# Shaping a minibinder against TusB

Our target was the tRNA 5-methylaminomethyl-2-thiouridine synthase TusB from Desulfovibrio, or possibly one domain of it. The site in question spanned several of its helices, along with neighbouring strands and loops.

Target sequence: MLFLLHTSRTEGLEELRILGGDEDKAVLLVGDAVYLGLPGQVDVFETLGVDAVFAARDAVSVRGVVPAEAVAVLGYDGMAKLILDDHDQVISL

Starting minibinder, 89 residues: QSEAERLRARRFGNAFDPLYLLFLYAELAGDEEAMEVLLRSYLRKFRASGEPESVEEARRRFDEFKRRDPAYYDYLRRLAEANIERARQ

Backbone model:
């Protein structure tokens, strides 16, 4: 299950927790949500049972964000593959 | 009915809606290279379904999405514009 997060607001994280339950989960951070990829913020995803965190290259570049080492930064080609090929269910939050 | 089921029902069901959001980000940024990458990824998925495709047809289908669900298109567009505008500040 892949979740696209668009904001850094806590409502998106609560929805992820509710919808994700015990499922295998991955997150793609776009827009302002890339701030959740910062070293001090990214640990929240471990508590939600998220196995992988990705971030949009353009979003991190334009914001001057340096994501945690564990966060994989993807261009549009990588994000398209993630959405179309790698997951059966994709949810935008 | 659980809260999770209500949120899921509100959200939609398929991978193409998130891909349309990426189209919007690329279009609003004026990033033609990114748009070409996304259109080629879209065509790859259509060819796997057995239909011949061109870049022009993939763009027409994206443009048809805007007309098919204008309220949802407007919602995604406003979300993308807000994110782009905040990044400039």
């Amino acid at each position: 299950m892949l979740f696209l997060l668009h904001t850094s607001r806590t409502e998106g994280l609560e929805e992820l927790r509710i919808l994700g339950g015990d499922e295998d989960k991955a997150v793609l951070l776009v827009g302002d949500a890339v701030y959740l990829g910062l070293p001090g913020q990214v640990d929240v995803f471990e508590t939600l049972g998220v196995d992988a965190v990705f971030a949009a290259r353009d979003a991190v570049s334009v914001r001057g964000v340096v994501p945690a080492e564990a966060v994989a930064v993807l261009g549009y080609d990588g994000m398209a593959k993630l959405i179309l090929d790698d997951h059966d269910q994709v949810i935008s939050l | 009915q659980s809260e999770a089921e209500r949120l899921r029902a509100r959200r939609f069901g398929n991978a193409f809606d998130p891909l349309y959001l990426l189209f919007l980000y690329a279009e609003l940024a004026g990033d033609e290279e990114a748009m070409e990458v996304l259109l080629r990824s879209y065509l790859r998925k259509f060819r796997a379904s057995g239909e011949p495709e061109s870049v022009e047809e993939a763009r027409r289908r994206f443009d048809e999405f805007k007309r098919r669900d204008p309220a949802y298109y407007d919602y995604l567009r406003r979300l993308a514009e807000a994110n782009i505008e905040r990044a400039r500040q």

Every structure and outcome you'll meet here was computed rather than measured. Each trial mutated the best design so far, which I'll call the template. The first template, our starting design, could not be placed reliably on the target.

## 1. Glu3 to Met and Arg10 to Tyr

Compared with the template, the binder carrying Glu3 to Met and Arg10 to Tyr showed a predicted loss of affinity. Both positions lay in the binder's first helix. Neither design had a dependable pose, so contacts couldn't explain the result, and the template stayed.

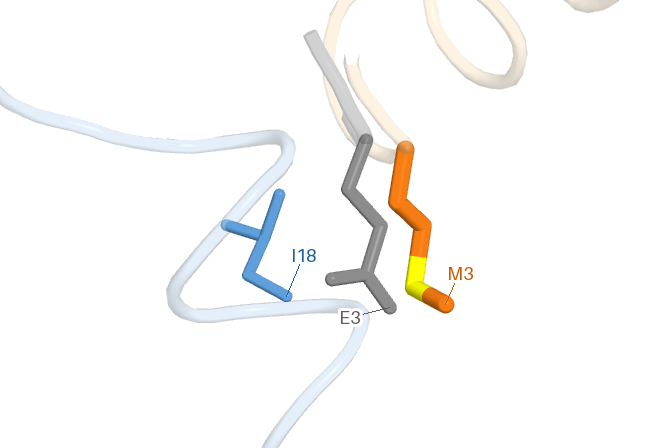
Binder Glu3 to Met near target Ile18, with the old side chain gray, the new one orange and target residues blue. These views use one predicted model apiece and draw its polar contacts as dashes; only those that persist from model to model count as bonds in the text.

## 2. Arg61 to Lys and Arg86 to His

The mutant with Arg61 to Lys and Arg86 to His was predicted to be affinity-enhancing and became the template. Now we had a credible pose. His86, in a binder loop, hydrogen-bonded to target Asp32, while Lys61, in helix 4, made no lasting target contact. That points toward the histidine, but neither mutation was tested alone.

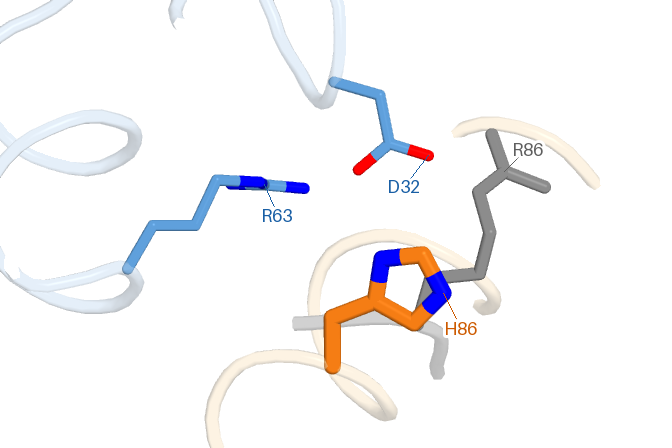
Binder Arg86 to His, with target Asp32 and Arg63.

## 3. Asn14 to Tyr and Tyr25 to Leu

Asn14 to Tyr with Tyr25 to Leu probably impaired binding, according to the prediction, and the pair was dropped. Binder Asn14, in a loop, had made no persistent contact, while Tyr25, in helix 2, had grazed target Val30, Gly31 and Tyr76. The variant's placement was uncertain, so I can't single out either mutation.

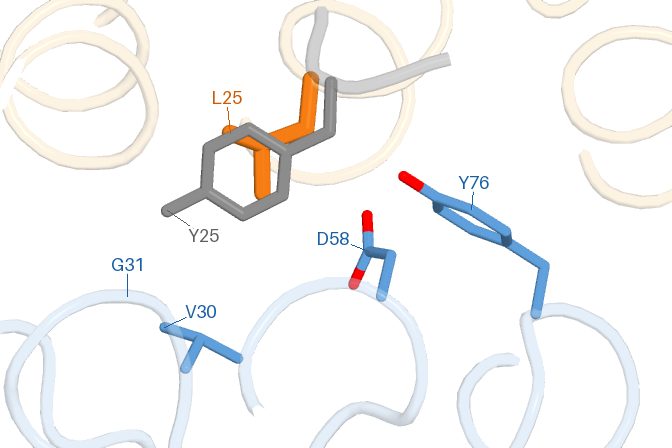
Binder Tyr25 to Leu, with target Val30, Gly31, Asp58 and Tyr76.

## 4. Leu19 to Lys and Leu21 to Met

The variant with Leu19 to Lys and Leu21 to Met showed far poorer predicted binding and was set aside. In binder helix 2, Leu19 had rested against target Ala80 and Leu84, and Leu21 against target His6. No reliable pose remained. Putting a charge against that nonpolar patch was plausibly costly, though the methionine may have contributed.

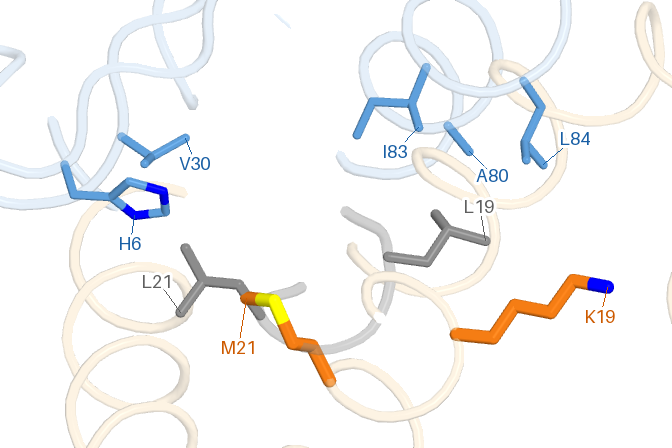
Binder Leu19 to Lys and Leu21 to Met, overlaid on the earlier design's pose, with target His6, Val30, Ala80, Ile83 and Leu84.

## 5. Gly13 to Ile and Lys45 to Met

Our model suggested that Gly13 to Ile with Lys45 to Met greatly hindered recognition, so neither was kept. Binder Gly13 had brushed target Asp88 and Val90. Lys45, in helix 3, had lain against target Leu84 and hydrogen-bonded to its backbone. Methionine's side chain cannot donate that bond, and isoleucine might strain the glycine's loop. Either could explain why the pose became uncertain.

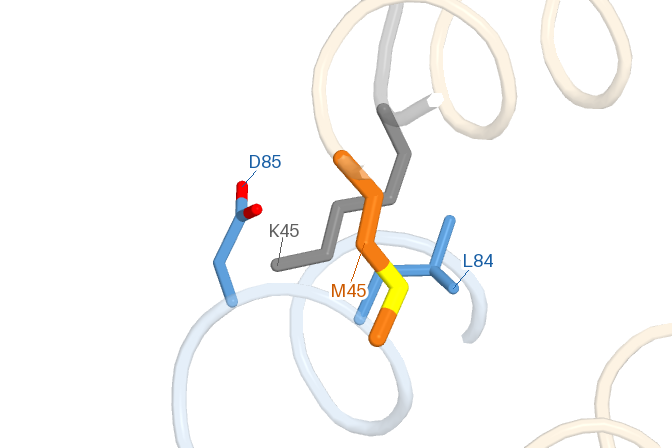
Binder Lys45 to Met, with target Leu84 and Asp85.

## 6. Ser41 to Thr and His86 to Met

Relative to the template, the binder carrying Ser41 to Thr and His86 to Met showed a large predicted loss of affinity and was discarded. Ser41, in helix 3, had lightly touched target Ala80 and Leu84, and His86 had bonded to target Asp32. With no trustworthy new pose, I can only suggest crowding by threonine's extra methyl group, or loss of that hydrogen bond.

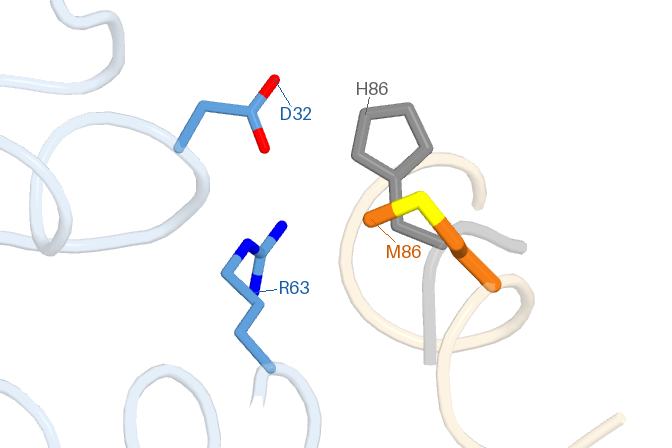
Binder His86 to Met, with target Asp32 and Arg63.

## 7. Ile84 to Gln

The Ile84 to Gln mutant was classed as roughly affinity-neutral in the prediction. Neither side chain at this helix 5 position held a steady target contact, which may be why polarity mattered little. The template kept its isoleucine.

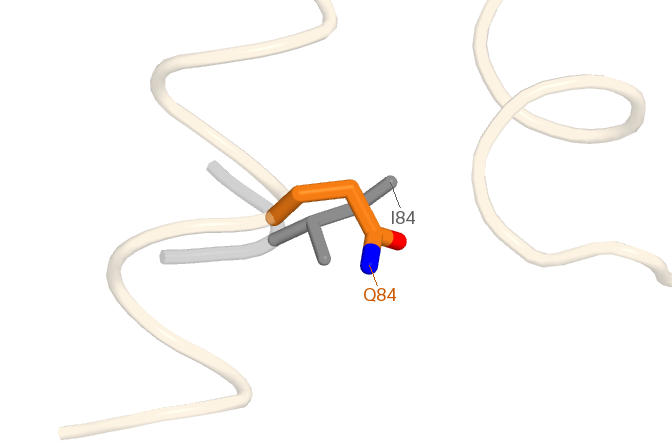
Binder Ile84 to Gln, with no target residue near enough to draw.

## 8. Tyr25 to Met

Tyr25 to Met probably improved binding, as modelled, and was carried forward. Where tyrosine had only skimmed the target, methionine settled against its Tyr76. Elsewhere, binder Asn83 gained contact with target Val30, and binder His86 with target Val62 and Arg63. My inference is that a slender, flexible side chain fitted the aromatic ring better and let the binder sit closer.

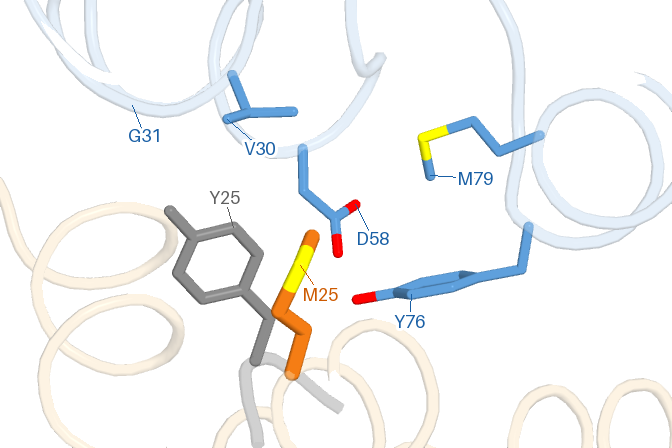
Binder Tyr25 to Met, with target Val30, Gly31, Asp58, Tyr76 and Met79.

## 9. Asn83 to His

The Asn83 to His variant showed essentially unchanged predicted binding, so the template stayed. In helix 5, asparagine had contacted target Val30 and Gly31, its backbone hydrogen-bonding to Arg63. Histidine kept all that, reached target Asp58 and Ala59, and added hydrogen bonds to Asp58 and the Gly31 backbone. However, binder Leu19 lost contact with target Ala80. Perhaps gains and costs cancelled.

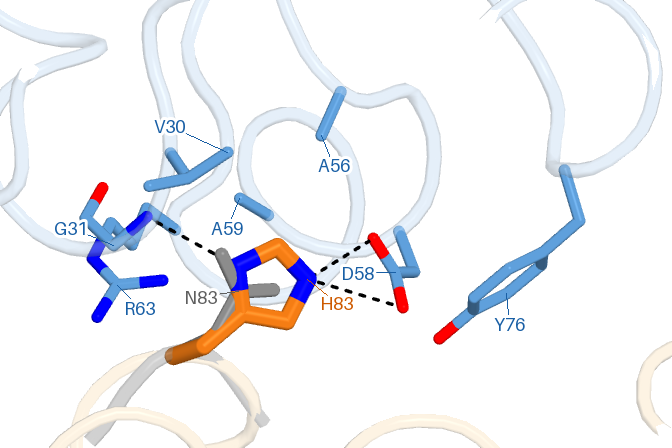
Binder Asn83 to His, with target Val30, Gly31, Ala56, Asp58, Ala59, Arg63 and Tyr76.

## 10. Ala26 to Leu

Our model suggested that Ala26 to Leu severely hindered recognition, and it was dropped. This helix 2 alanine had sat against target Tyr76, and with leucine the binder had no convincing placement. Most likely there was room for a methyl group and little more.

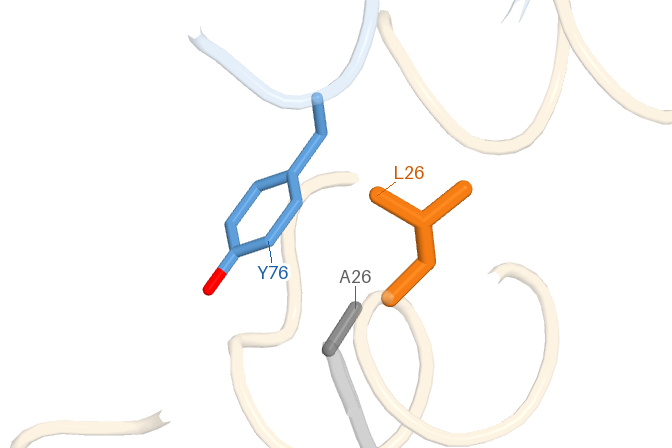
Binder Ala26 to Leu, with target Tyr76.

## 11. Asp31 to Glu and Tyr42 to Gln

Against the template, the binder carrying Asp31 to Glu and Tyr42 to Gln showed a steep fall in predicted affinity and wasn't retained. Binder Asp31, in a loop, had just reached target Tyr76, and Tyr42, in helix 3, had grazed target Leu84. The pose became unreliable, and such faint contacts don't explain so large an effect.

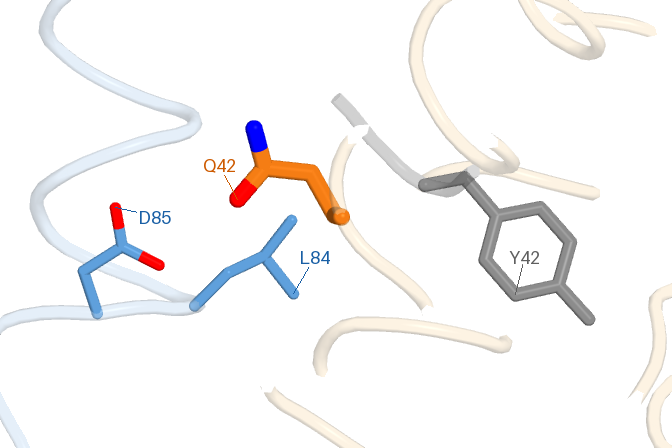
Binder Tyr42 to Gln, with target Leu84 and Asp85.

## 12. Val37 to Arg

The Val37 to Arg mutant was computed to be affinity-enhancing and became the template. In helix 3, valine had leaned on target Asp77 without answering its charge. Arginine kept the contact and added a salt bridge, the likely source of the gain.

Other contacts shifted too. Binder Leu22 met target Ala80, and binder Asn83 met target Ala59, with a hydrogen bond between their backbones. Meanwhile, binder Phe12, Leu19 and Asn83 lost their packing with target Ser92, Ala80 and Gly31, respectively.

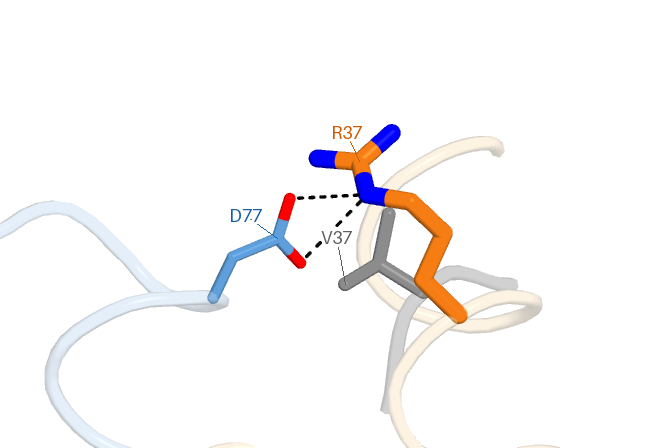
Binder Val37 to Arg, with target Asp77.

## 13. Leu79 to Ala and His86 to Pro

Leu79 to Ala with His86 to Pro probably improved binding, by the prediction, and both joined the template. Shortening Leu79, in helix 5, left only a light touch on target His6. Binder His86 by now lay against target Arg63, without its earlier bond to Asp32, and proline contacted both Val62 and Arg63. Its rigid ring may have suited that surface, though the mutations' effects weren't separated.

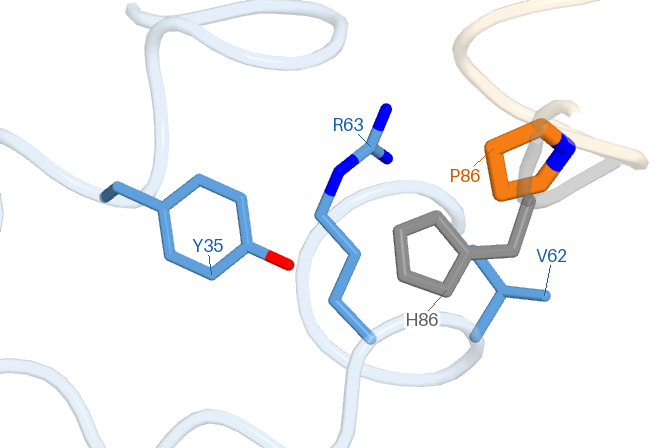
Binder His86 to Pro, with target Tyr35, Val62 and Arg63.

## 14. Pro18 to Phe

The Pro18 to Phe variant showed about the same predicted binding and wasn't adopted. Proline, in helix 2, had nestled against target Ile83 and Val90. Phenylalanine also reached Leu4 and Ser92, but binder Arg11 lost its hydrogen bond to the target's Ser92 backbone. Wider packing may simply have offset that loss.

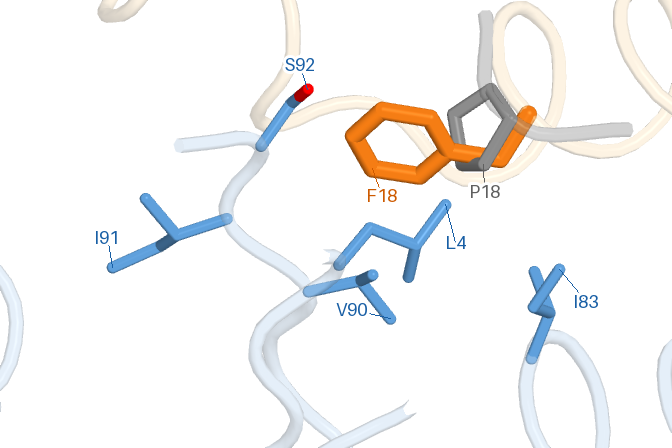
Binder Pro18 to Phe, with target Leu4, Ile83, Val90, Ile91 and Ser92.

## 15. Ala29 to Tyr

Our model suggested that Ala29 to Tyr strongly hindered recognition, so alanine stayed. Both residues, in helix 2, merely brushed target Asp58 and Tyr76. Binder Leu21 gained contact with target Val30, but binder Arg11 lost its bond to target Ser92, Arg44 its salt bridge to target Asp85, and Pro86 its contact with target Arg63. The bulky ring may have shifted the whole binder.

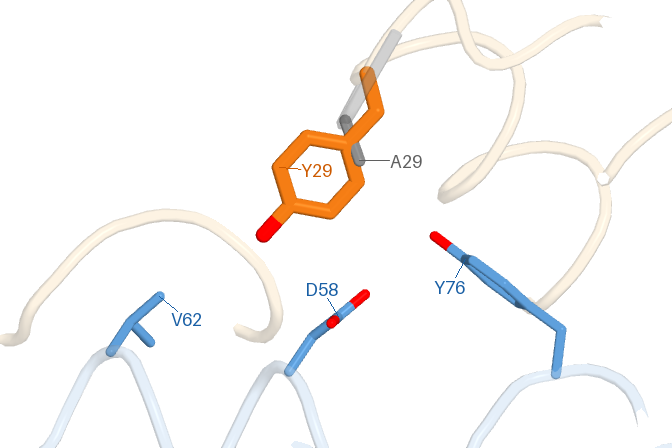
Binder Ala29 to Tyr, with target Asp58, Val62 and Tyr76.

## 16. Asn83 to His

Compared with the current template, the binder carrying Asn83 to His showed a large loss of predicted affinity and was rejected. Histidine kept asparagine's contacts with target Val30 and Ala59 and its bond to the Gly31 backbone, and added packing on Gly31. Its own backbone, though, bonded to target Arg63 instead of Ala59. Binder Leu21 and Met25 gained contact with target His6 and Val30, while binder Arg37 and Ile84 lost packing with target Asp77 and Asp58, respectively.

You'll remember this mutation looked neutral in trial 9. The intervening changes had apparently left the interface less tolerant of a ring here.

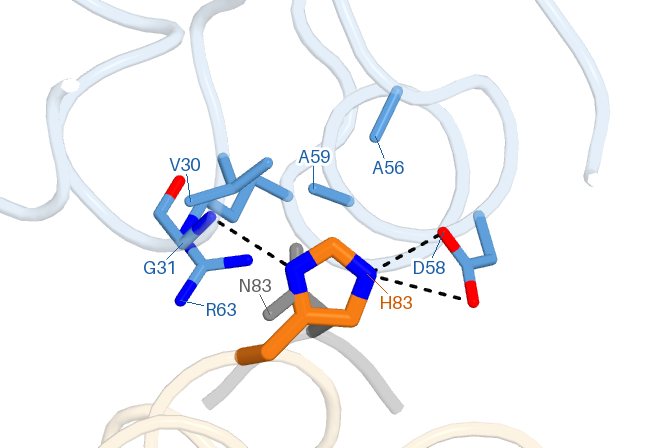
Binder Asn83 to His, with target Val30, Gly31, Ala56, Asp58, Ala59 and Arg63.

## What TusB asks of a binder

The best design came from trial 13 and carried Tyr25 to Met, Val37 to Arg, Arg61 to Lys, Leu79 to Ala and Arg86 to Pro, by way of histidine. Its interface was confidently modelled, and its predicted binding was far better than the start's.

Final sequence: QSEAERLRARRFGNAFDPLYLLFLMAELAGDEEAMERLLRSYLRKFRASGEPESVEEARRKFDEFKRRDPAYYDYLRRAAEANIEPARQ

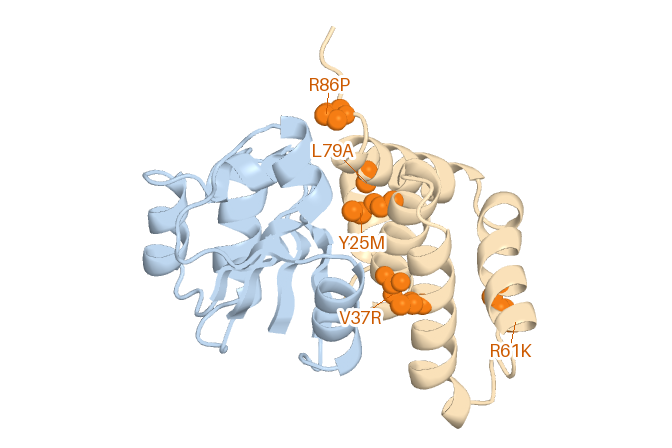
The final complex, with the target pale blue, the binder pale orange and side chains that differ from the start as orange spheres.

The predictions favored a nonpolar face on binder helix 2: Pro18 against target Ile83 and Val90, Leu19 against Leu84, and Leu22 against Met79, Ala80 and Ile83. Target Tyr76 was best met by the binder's flexible Met25 and small Ala26, with Ala34 alongside.

Around that face, they favored positive side chains. Binder Arg8, Arg37 and Arg44 paired with target Glu15, Asp77 and Asp85, while binder Arg11 and Lys45 bonded to the target backbone at Ser92 and Leu84. Of these, only Arg37 was tested alone. Near the binder's end, they favored a compact, polar Asn83 bonding to target Gly31 and Ala59, and Pro86 against target Val62 and Arg63.

The predictions argued against bulk at binder positions 26 and 29, against histidine at 83 in the final setting and, less certainly, against charging position 19 or removing the amine at 45. Extra local contacts were no guarantee of progress when others slipped away elsewhere.